# Fitting a minibinder to a helical site on an AIG2-like protein

The target is a gamma-glutamylcyclotransferase AIG2-like domain-containing protein from unclassified Euryarchaeota. Its site is a helical surface where methionines, leucines and aromatic residues lie among small, polar and charged ones.

Target sequence: MPTTKDGLQKMLEFFLYGMMRASDALGNTPLFLRSIEEEGLRKFMGVNMPRFHATDDAVQACRAYTAEVDAEGLFDGSDTSFRGTDDALVGEIGSDCIYRRVCTLRHDEGLPVHCIRAFALEEMLRIRLDEEYDWKLERFGVPCRISFRKGAWK

Starting binder, 78 residues: MEKVTEEDAEALINRSKAKYPPKSEDAILLYKLLLPATLVLGDVVQKSGIDITKEEFLKKVQEQFNIAIKLFMEEEEN

Predicted complex (target, then binder):
């Protein structure tokens, strides 16, 4: 049977789910996802966003990156927002996230929800601002809430 | 850990195919992607220094891929 758009999306969701399950069993999912983003995101941005310019402000960099990804047709950027607080950058991602199904499966199984978009944003900030952030999924819900902080977190 | 070879990955995928034969082009594509995925996972583990044998690595990956493949095929039936 020929591949459909819905069929391709479902296949990619379960491919990613399988990769993450395997990486969990090996005890290294965050390292695995970071490794993929270090190689994959850098190549993706070089090919598809050759003129992307981030500011010195991490909040604005995340907004600009999301707008570029939306312009490329990969995400609906209107479902994603960022703001600064006294000690964090906070992102909210709506339920239309392309990874929502993978994250739901993991959440329902009691596994950590390793936010792939947070790993991408972390790498983008490293590439464009030379800044290191630790992110945390504060809430898996509608919306998902992610915080980014410089240094170790408790 | 010893390097994971293409032969190792092919054997892993063939064992999964024997248990869960692909019945759609999407399932065929999933298996085609999982083969190089096995090699990538092996490279990450080898560089990480995790104390695991190649035999144990392949067993763990086999078990998890089978879970994902089974769930995918159940979704195709519905």
């Amino acid at each position: 049977m020929p591949t459909t758009k819905d069929g391709l999306q479902k296949m990619l969701e379960f491919f990613l789910y399988g990769m993450m399950r395997a990486s969990d069993a090996l005890g290294n999912t965050p390292l695995f996802l970071r490794s993929i983003e270090e190689e994959g995101l850098r190549k993706f941005m070089g090919v598809n966003m050759p003129r992307f310019h981030a500011t010195d402000d991490a909040v604005q960099a995340c907004r600009a990156y999301t707008a570029e990804v939306d312009a490329e047709g990969l995400f609906d950027g209107s479902d994603t927002s960022f703001r600064g607080t006294d000690d964090a950058l906070v992102g909210e991602i709506g339920s239309d996230c392309i990874y929502r199904r993978v994250c739901t499966l993991r959440h329902d199984e009691g596994l950590p929800v390793h936010c792939i978009r947070a790993f991408a944003l972390e790498e983008m900030l490293r590439i464009r601002l030379d800044e290191e952030y630790d992110w945390k999924l504060e809430r898996f819900g509608v919306p998902c809430r992610i915080s980014f902080r410089k240094g170790a977190w408790k | 850990m010893e390097k994971v070879t293409e032969e190792d990955a092919e054997a892993l995928i063939n064992r999964s195919k024997a248990k869960y034969p692909p019945k759609s082009e999407d399932a065929i594509l999933l298996y085609k992607l999982l083969l190089p995925a096995t090699l990538v996972l092996g490279d990450v583990v080898q560089k990480s220094g995790i104390d695991i044998t190649k035999e144990e690595f392949l067993k763990k990956v086999q078990e998890q891929f089978n879970i994902a493949i089974k769930l995918f095929m159940e979704e195709e039936e519905n």

All structures and outcomes here are computed predictions, and none is an experimental measurement. Each mutant carries one or more replacements in the binder and is compared with the parent sequence, meaning the best design so far.

## The contact face of helices 2 and 3

How is binding affected by Leu30Asp, Ser48His and Leu71Met together? Very positively, the prediction says. In binder helix 2, Leu30 lies against target Met11 and Phe15, whereas aspartate meets target Phe14. Ser48 only grazes target Leu31, while the longer histidine rests on it and hydrogen-bonds to target Ser35.

In helix 3, position 71 keeps target Tyr17 and trades Phe14 for Leu105. Neighbours shift too, bringing binder Val40 against target Ile36. No single replacement can take the credit, and all three enter the parent sequence.

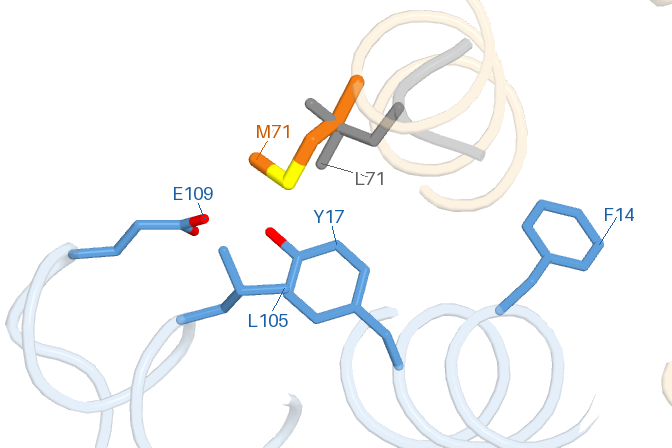
Leu71Met, with the old side chain gray, the new one orange, and target Phe14, Tyr17 and Leu105 blue. Dashes in these pictures mark polar contacts in a single prediction; only those that persist from model to model count as bonds in the text.

Does a mutant with Asp30Gly, Ile50Trp and Phe72Met bind better or worse than the parent sequence? Far worse, by prediction. In the parent, Asp30 touches target Phe14, loop residue Ile50 meets target Phe32, and Phe72 in helix 3 lies against target Glu13, Phe14, Tyr17 and Leu105. The mutant cannot be placed reliably. Glycine may loosen the helix, tryptophan may crowd the loop, or the ring at 72 may be missed.

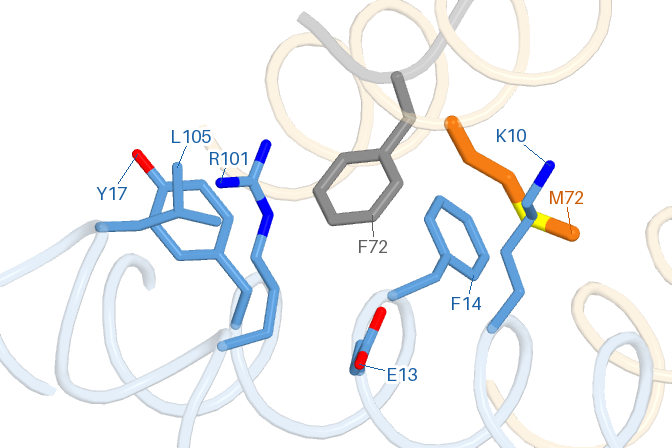
Phe72Met beside target Glu13, Phe14, Tyr17 and Leu105.

Does Ile67Met tend to improve or spoil binding? It is predicted to spoil it badly. Both side chains touch target Arg21 from helix 3, and elsewhere binder Leu41 loses target Leu26. These small changes do not explain so large a drop.

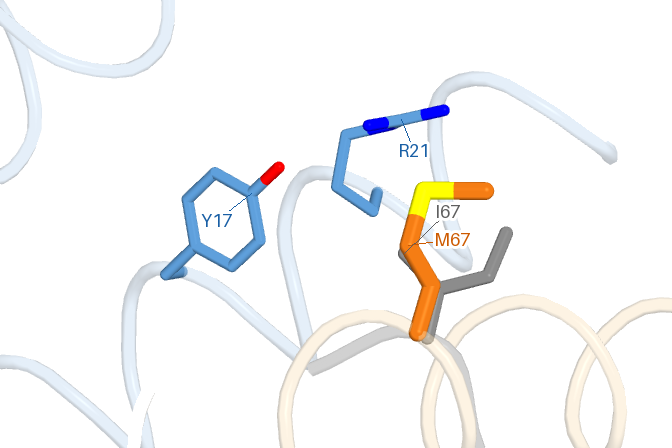
Ile67Met near target Tyr17 and Arg21.

How does Phe65Leu change binding? It sharply erodes predicted binding, leaving no dependable bound arrangement. Binder Phe65, in helix 3, sits over target Gly18. Glycine has no side chain, so it probably leaves a hollow that a broad ring fills better than leucine can.

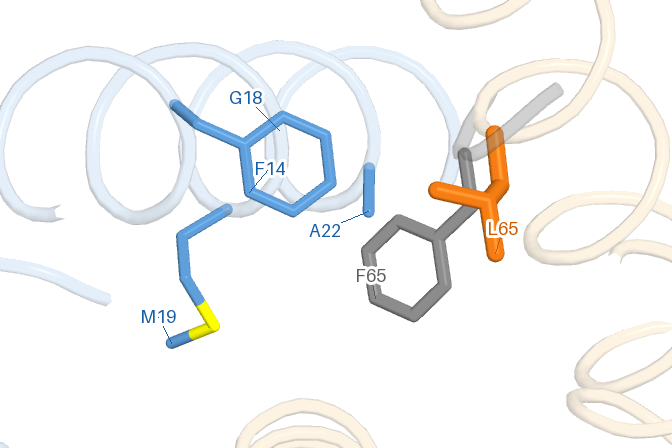
Phe65Leu laid onto the parent's pose, by target Gly18, Met19 and Ala22.

Do Leu29Pro, Ile69Asn and Met71Leu compromise binding? Yes, modelled binding is severely compromised. In the parent, Leu29 contacts target Met11, Ile69 contacts target Phe14, and Met71 reaches target Tyr17 and Leu105. The mutant's contacts are uncertain. Proline could disrupt helix 2, and asparagine puts a polar group by an aromatic ring, but the effects cannot be separated.

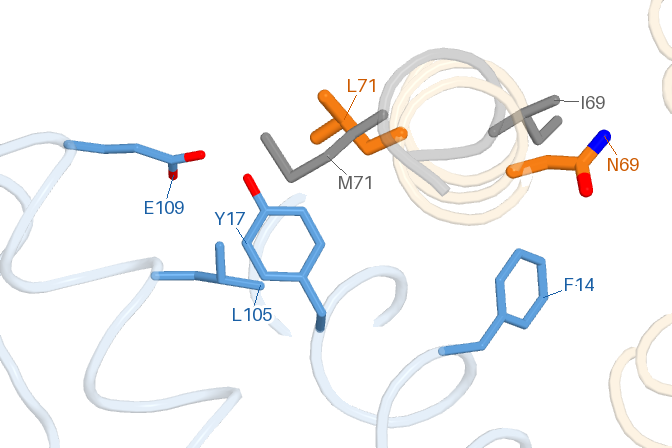
Met71Leu and Ile69Asn with target Phe14, Tyr17 and Leu105.

## Around target Met19 and Arg21

How would Leu41Glu, Phe57Ala and Ile69Val change the interaction? They are expected to weaken it greatly, and no trustworthy complex emerges. From helix 2, binder Leu41 nestles among target Met19, Leu26 and Phe32, where burying a charge would probably be costly. The other replacements shrink helix 3 side chains that cover target Leu26 and Phe14, so any of them could contribute.

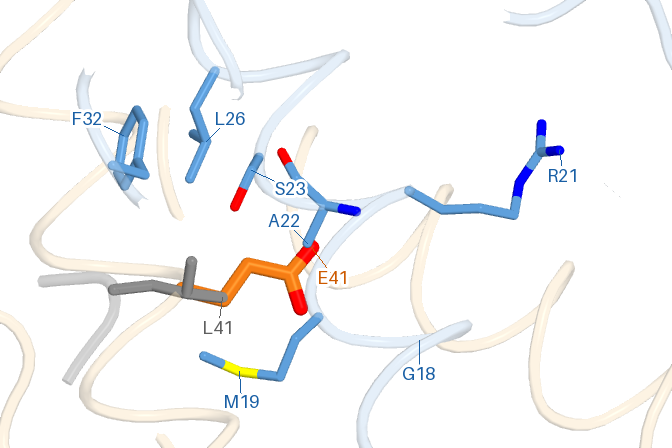
Leu41Glu laid onto the parent's pose, among target Met19, Leu26 and Phe32.

How is binding affected by Phe65Asp? Very negatively in the prediction, which finds no settled position for the binder. The ring over target Gly18 gives way to a short, charged group. Since nonpolar leucine also fares badly, size and shape probably matter here as well as hydrophobicity.

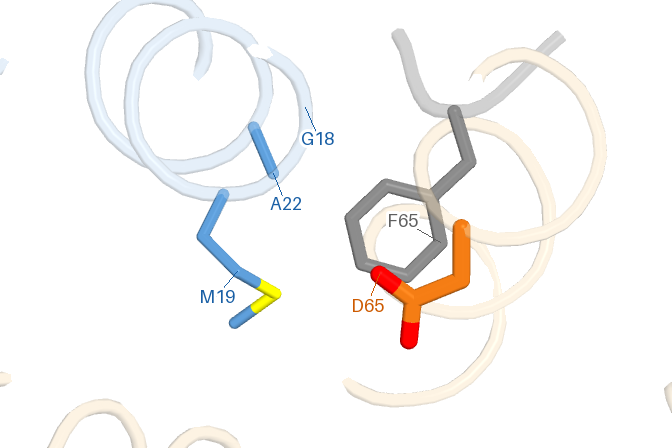
Phe65Asp opposite target Gly18, Met19 and Ala22.

Does the Val40Ile mutant bind better or worse than the parent sequence? Better; predicted binding improves. Valine in helix 2 touches target Ile36, and isoleucine keeps that contact while also reaching target Met19. Its extra carbon plausibly fills a small gap between these nonpolar side chains. Ile40 is carried forward.

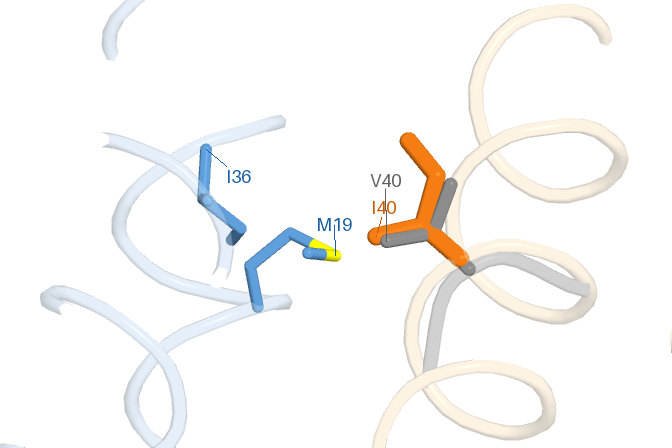
Val40Ile with target Met19 and Ile36.

Do Gln64Phe, Met71Trp and Phe72Leu improve or spoil binding? They spoil computed binding severely, and the binder's placement becomes unreliable. In helix 3, Gln64 lies along target Arg21, Ala22 and Ala25 and hydrogen-bonds to the arginine, which a phenyl ring cannot do. The other replacements redistribute bulk beside target Tyr17 and Leu105, so the cause remains open.

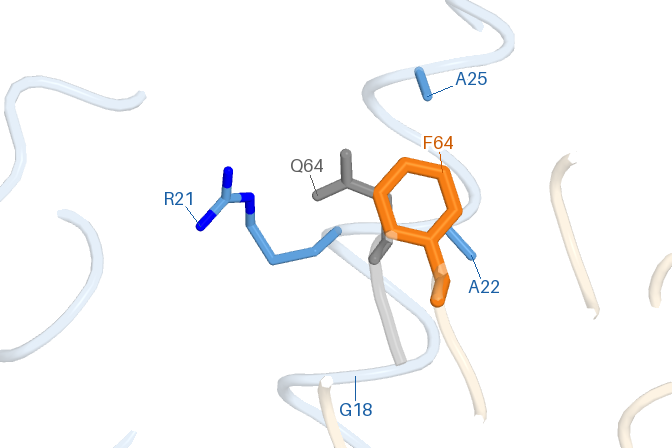
Gln64Phe beside target Arg21, Ala22 and Ala25.

How does Ile67Met change binding now that the parent sequence carries Ile40? It again erodes predicted binding heavily. Isoleucine rests against target Arg21, but methionine scarcely reaches it, and binder Gln64 loses its hydrogen bond to that arginine. The branched side chain may help steady Arg21, though this is at best a partial explanation, since the earlier methionine mutant keeps the contact and also suffers.

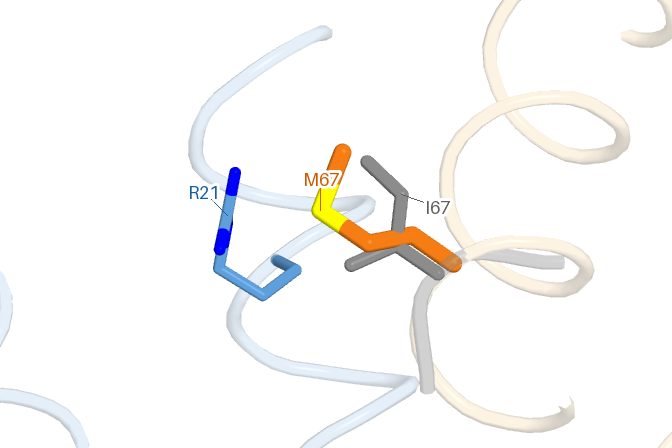
Ile67Met next to target Arg21.

## From target Phe14 to the Ser35 edge

Does Phe72Val compromise binding? Yes, drastically, as modelled. Binder Phe72 spreads across target Glu13, Phe14, Tyr17 and Leu105, and with valine there is no convincing docked structure. This replacement stands alone, so the position itself matters. Valine is probably too short to cover the patch, and it is also less suited to a helix.

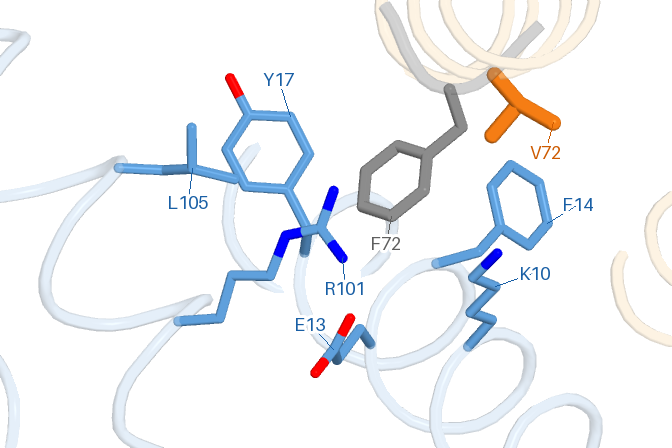
Phe72Val facing target Glu13, Phe14, Tyr17 and Leu105.

How would Lys60Met change the interaction? It would weaken it greatly, according to the prediction. Binder Lys60, in helix 3, leans on target Ala25, while the mutant has no reliable placement. Methionine could seemingly offer similar packing, so the contacts leave this result unexplained.

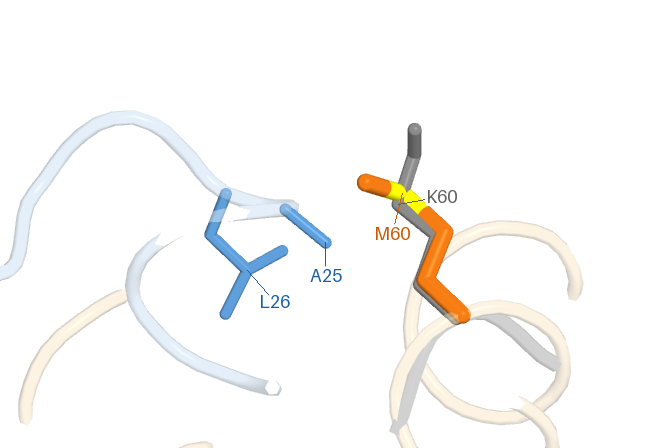
Lys60Met near target Ala25 and Leu26.

How is binding affected by His48Lys? Hardly at all, by prediction. Both residues lie against target Leu31, but lysine exchanges the hydrogen bond to target Ser35 for a salt bridge with target Glu38. Binder Ile50 also picks up target Leu31. One polar interaction appears to make up for the other, and the parent sequence keeps His48.

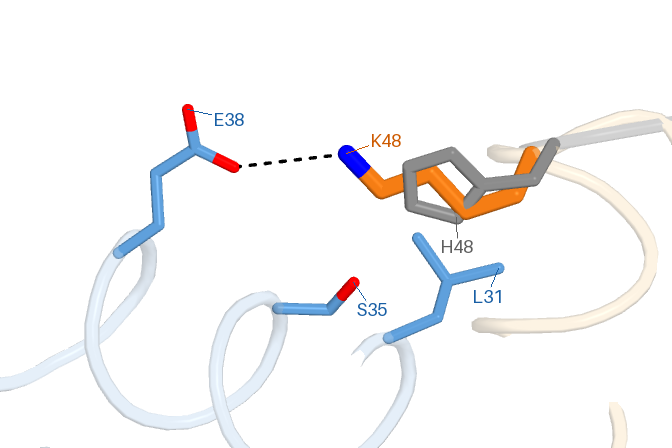
His48Lys with target Leu31, Ser35 and Glu38.

## The target's Met11 patch and Arg21 flank

Does the Asp30Trp mutant bind better or worse than the parent sequence? Better; computed binding improves. Aspartate touches only target Phe14, whereas tryptophan spans target Met11, Phe14 and Phe15. Its broad ring system probably suits this aromatic, sulfur-containing patch.

The surroundings also adjust. Binder Phe65 gains target Phe15 and binder Lys60 gains target Leu26, while some contacts lapse, including that of binder Ile40 with target Met19. Trp30 joins the parent sequence.

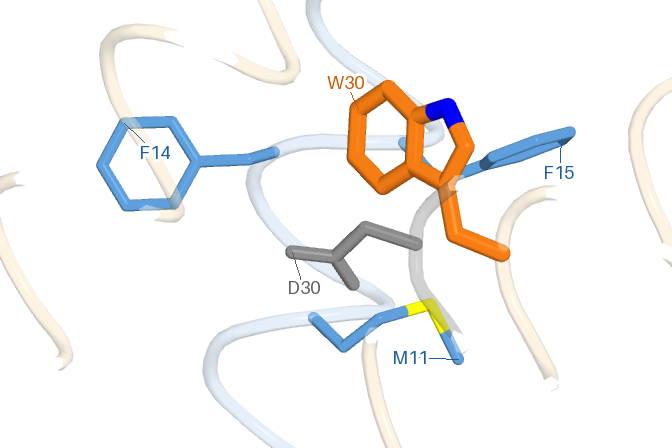
Asp30Trp beside target Met11, Phe14 and Phe15.

Do Trp30Phe, Gln64Glu and Met71Leu tend to improve or spoil binding? They are predicted to spoil it badly. Phenylalanine keeps the same partners as tryptophan, and glutamate turns the hydrogen bond with target Arg21 into a salt bridge. Leucine at 71, however, loses target Leu105, and binder Ile40 parts from target Ile36. Thinner packing may be responsible, but this mutant alone cannot single out a replacement.

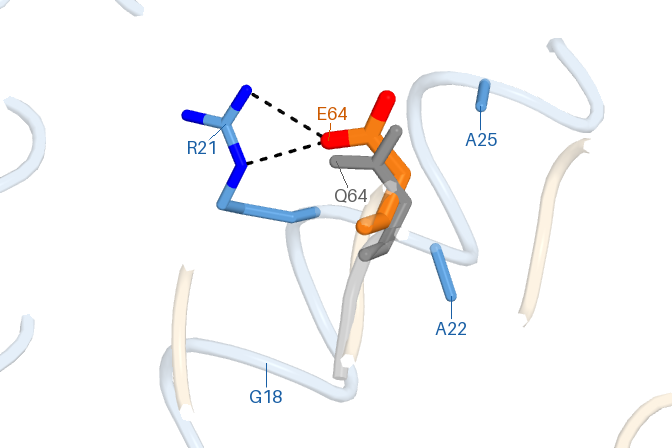
Gln64Glu with target Arg21, Ala22 and Ala25.

How does Asp26Ser change binding? It leaves predicted binding about as it is. Binder Asp26, in helix 2, touches target Gly7 and Met11 and hydrogen-bonds to the backbone of target Leu8. Serine keeps only Met11, which suggests that the other contacts add little. Asp26 stays.

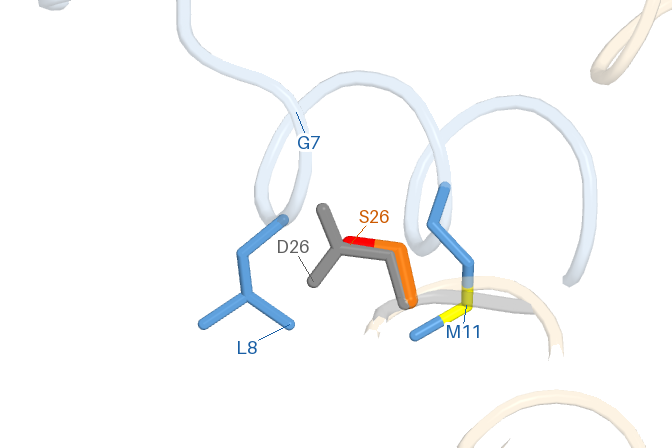
Asp26Ser near target Gly7, Leu8 and Met11.

Does Gln64Leu compromise binding? Yes, the expected loss is large, with no credible bound structure. Glutamine both contacts target Arg21, Ala22 and Ala25 and hydrogen-bonds to the arginine. Leucine is similar in size but lacks a side-chain oxygen, so the arginine probably needs a polar partner here.

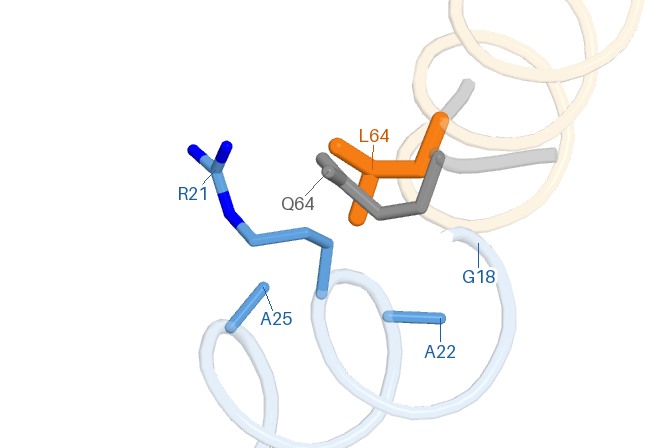
Gln64Leu facing target Arg21, Ala22 and Ala25.

How would Asp8Glu, Leu33Ala and Met71Leu change the interaction? They would greatly weaken it, as computed. Position 8, in binder helix 1, makes no lasting target contact with either side chain. Shortening Leu33 in helix 2 keeps target Phe15 but gives up Met11, and leucine at 71 keeps target Tyr17 but gives up Phe14 and Leu105. Lost nonpolar coverage is the likely cause, though each replacement's share is unknown.

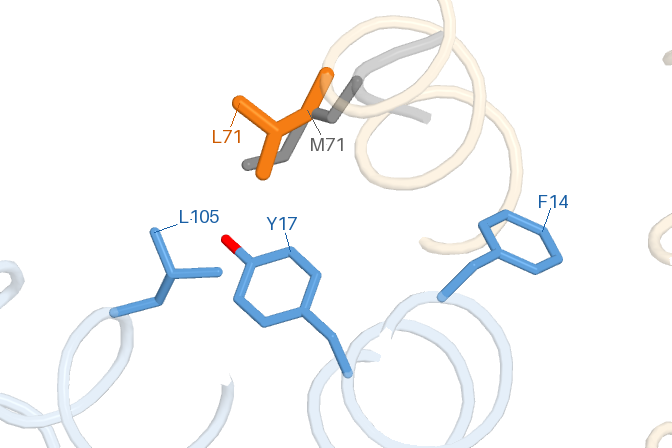
Met71Leu beside target Phe14, Tyr17 and Leu105.

How is binding affected by Gln64Glu alone? It isn't, really, in the prediction. Glutamate still lies along target Arg21, Ala22 and Ala25, with a salt bridge to the arginine in place of the hydrogen bond. This suggests that the earlier loss with Trp30Phe and Met71Leu comes from those companions or from the combination. The parent sequence retains Gln64.

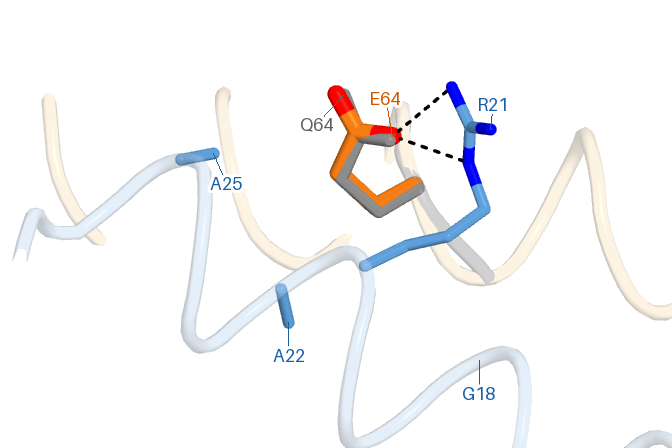
Gln64Glu near target Gly18, Arg21, Ala22 and Ala25.

## The whole interface

The best design overall carries Leu30Trp, Val40Ile, Ser48His and Leu71Met relative to the start, and it is predicted to bind far better.

Its sequence: MEKVTEEDAEALINRSKAKYPPKSEDAILWYKLLLPATLILGDVVQKHGIDITKEEFLKKVQEQFNIAIKMFMEEEEN

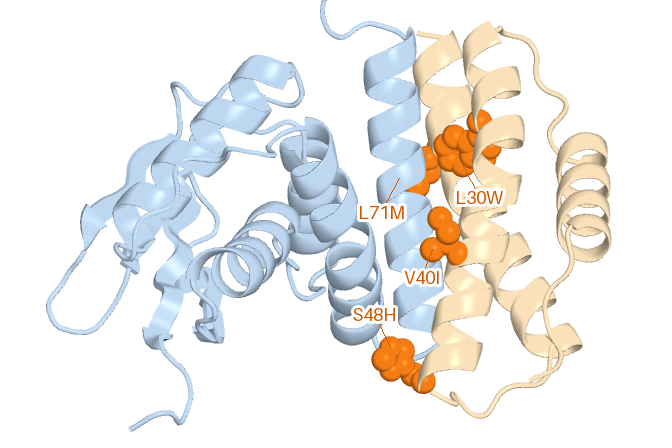
The final complex, with the target pale blue, the binder pale orange, and side chains that differ from the start as orange spheres.

The predictions favor a broad nonpolar face on binder helices 2 and 3. Large rings suit positions 30, 65 and 72: tryptophan over target Met11, Phe14 and Phe15, phenylalanine over target Gly18, and phenylalanine beside target Phe14. Isoleucine is preferred to valine at 40 and to methionine at 67, and lysine to methionine at 60. Binder Leu29, Leu33, Leu41, Ile50, Phe57 and Met71 extend the packing, although they are only ever changed alongside other residues.

Polar side chains are favored where the target offers a partner: glutamine or glutamate at 64 for target Arg21, and histidine or lysine at 48 for target Ser35 or Glu38. Position 26 accepts aspartate or serine. The predictions argue most directly against shrinking the rings at 65 and 72, putting leucine at 64, or putting methionine at 60 or 67. With less certainty, they also discourage leucine at 71, a charge at 41, and proline or glycine in the contact stretch of helix 2.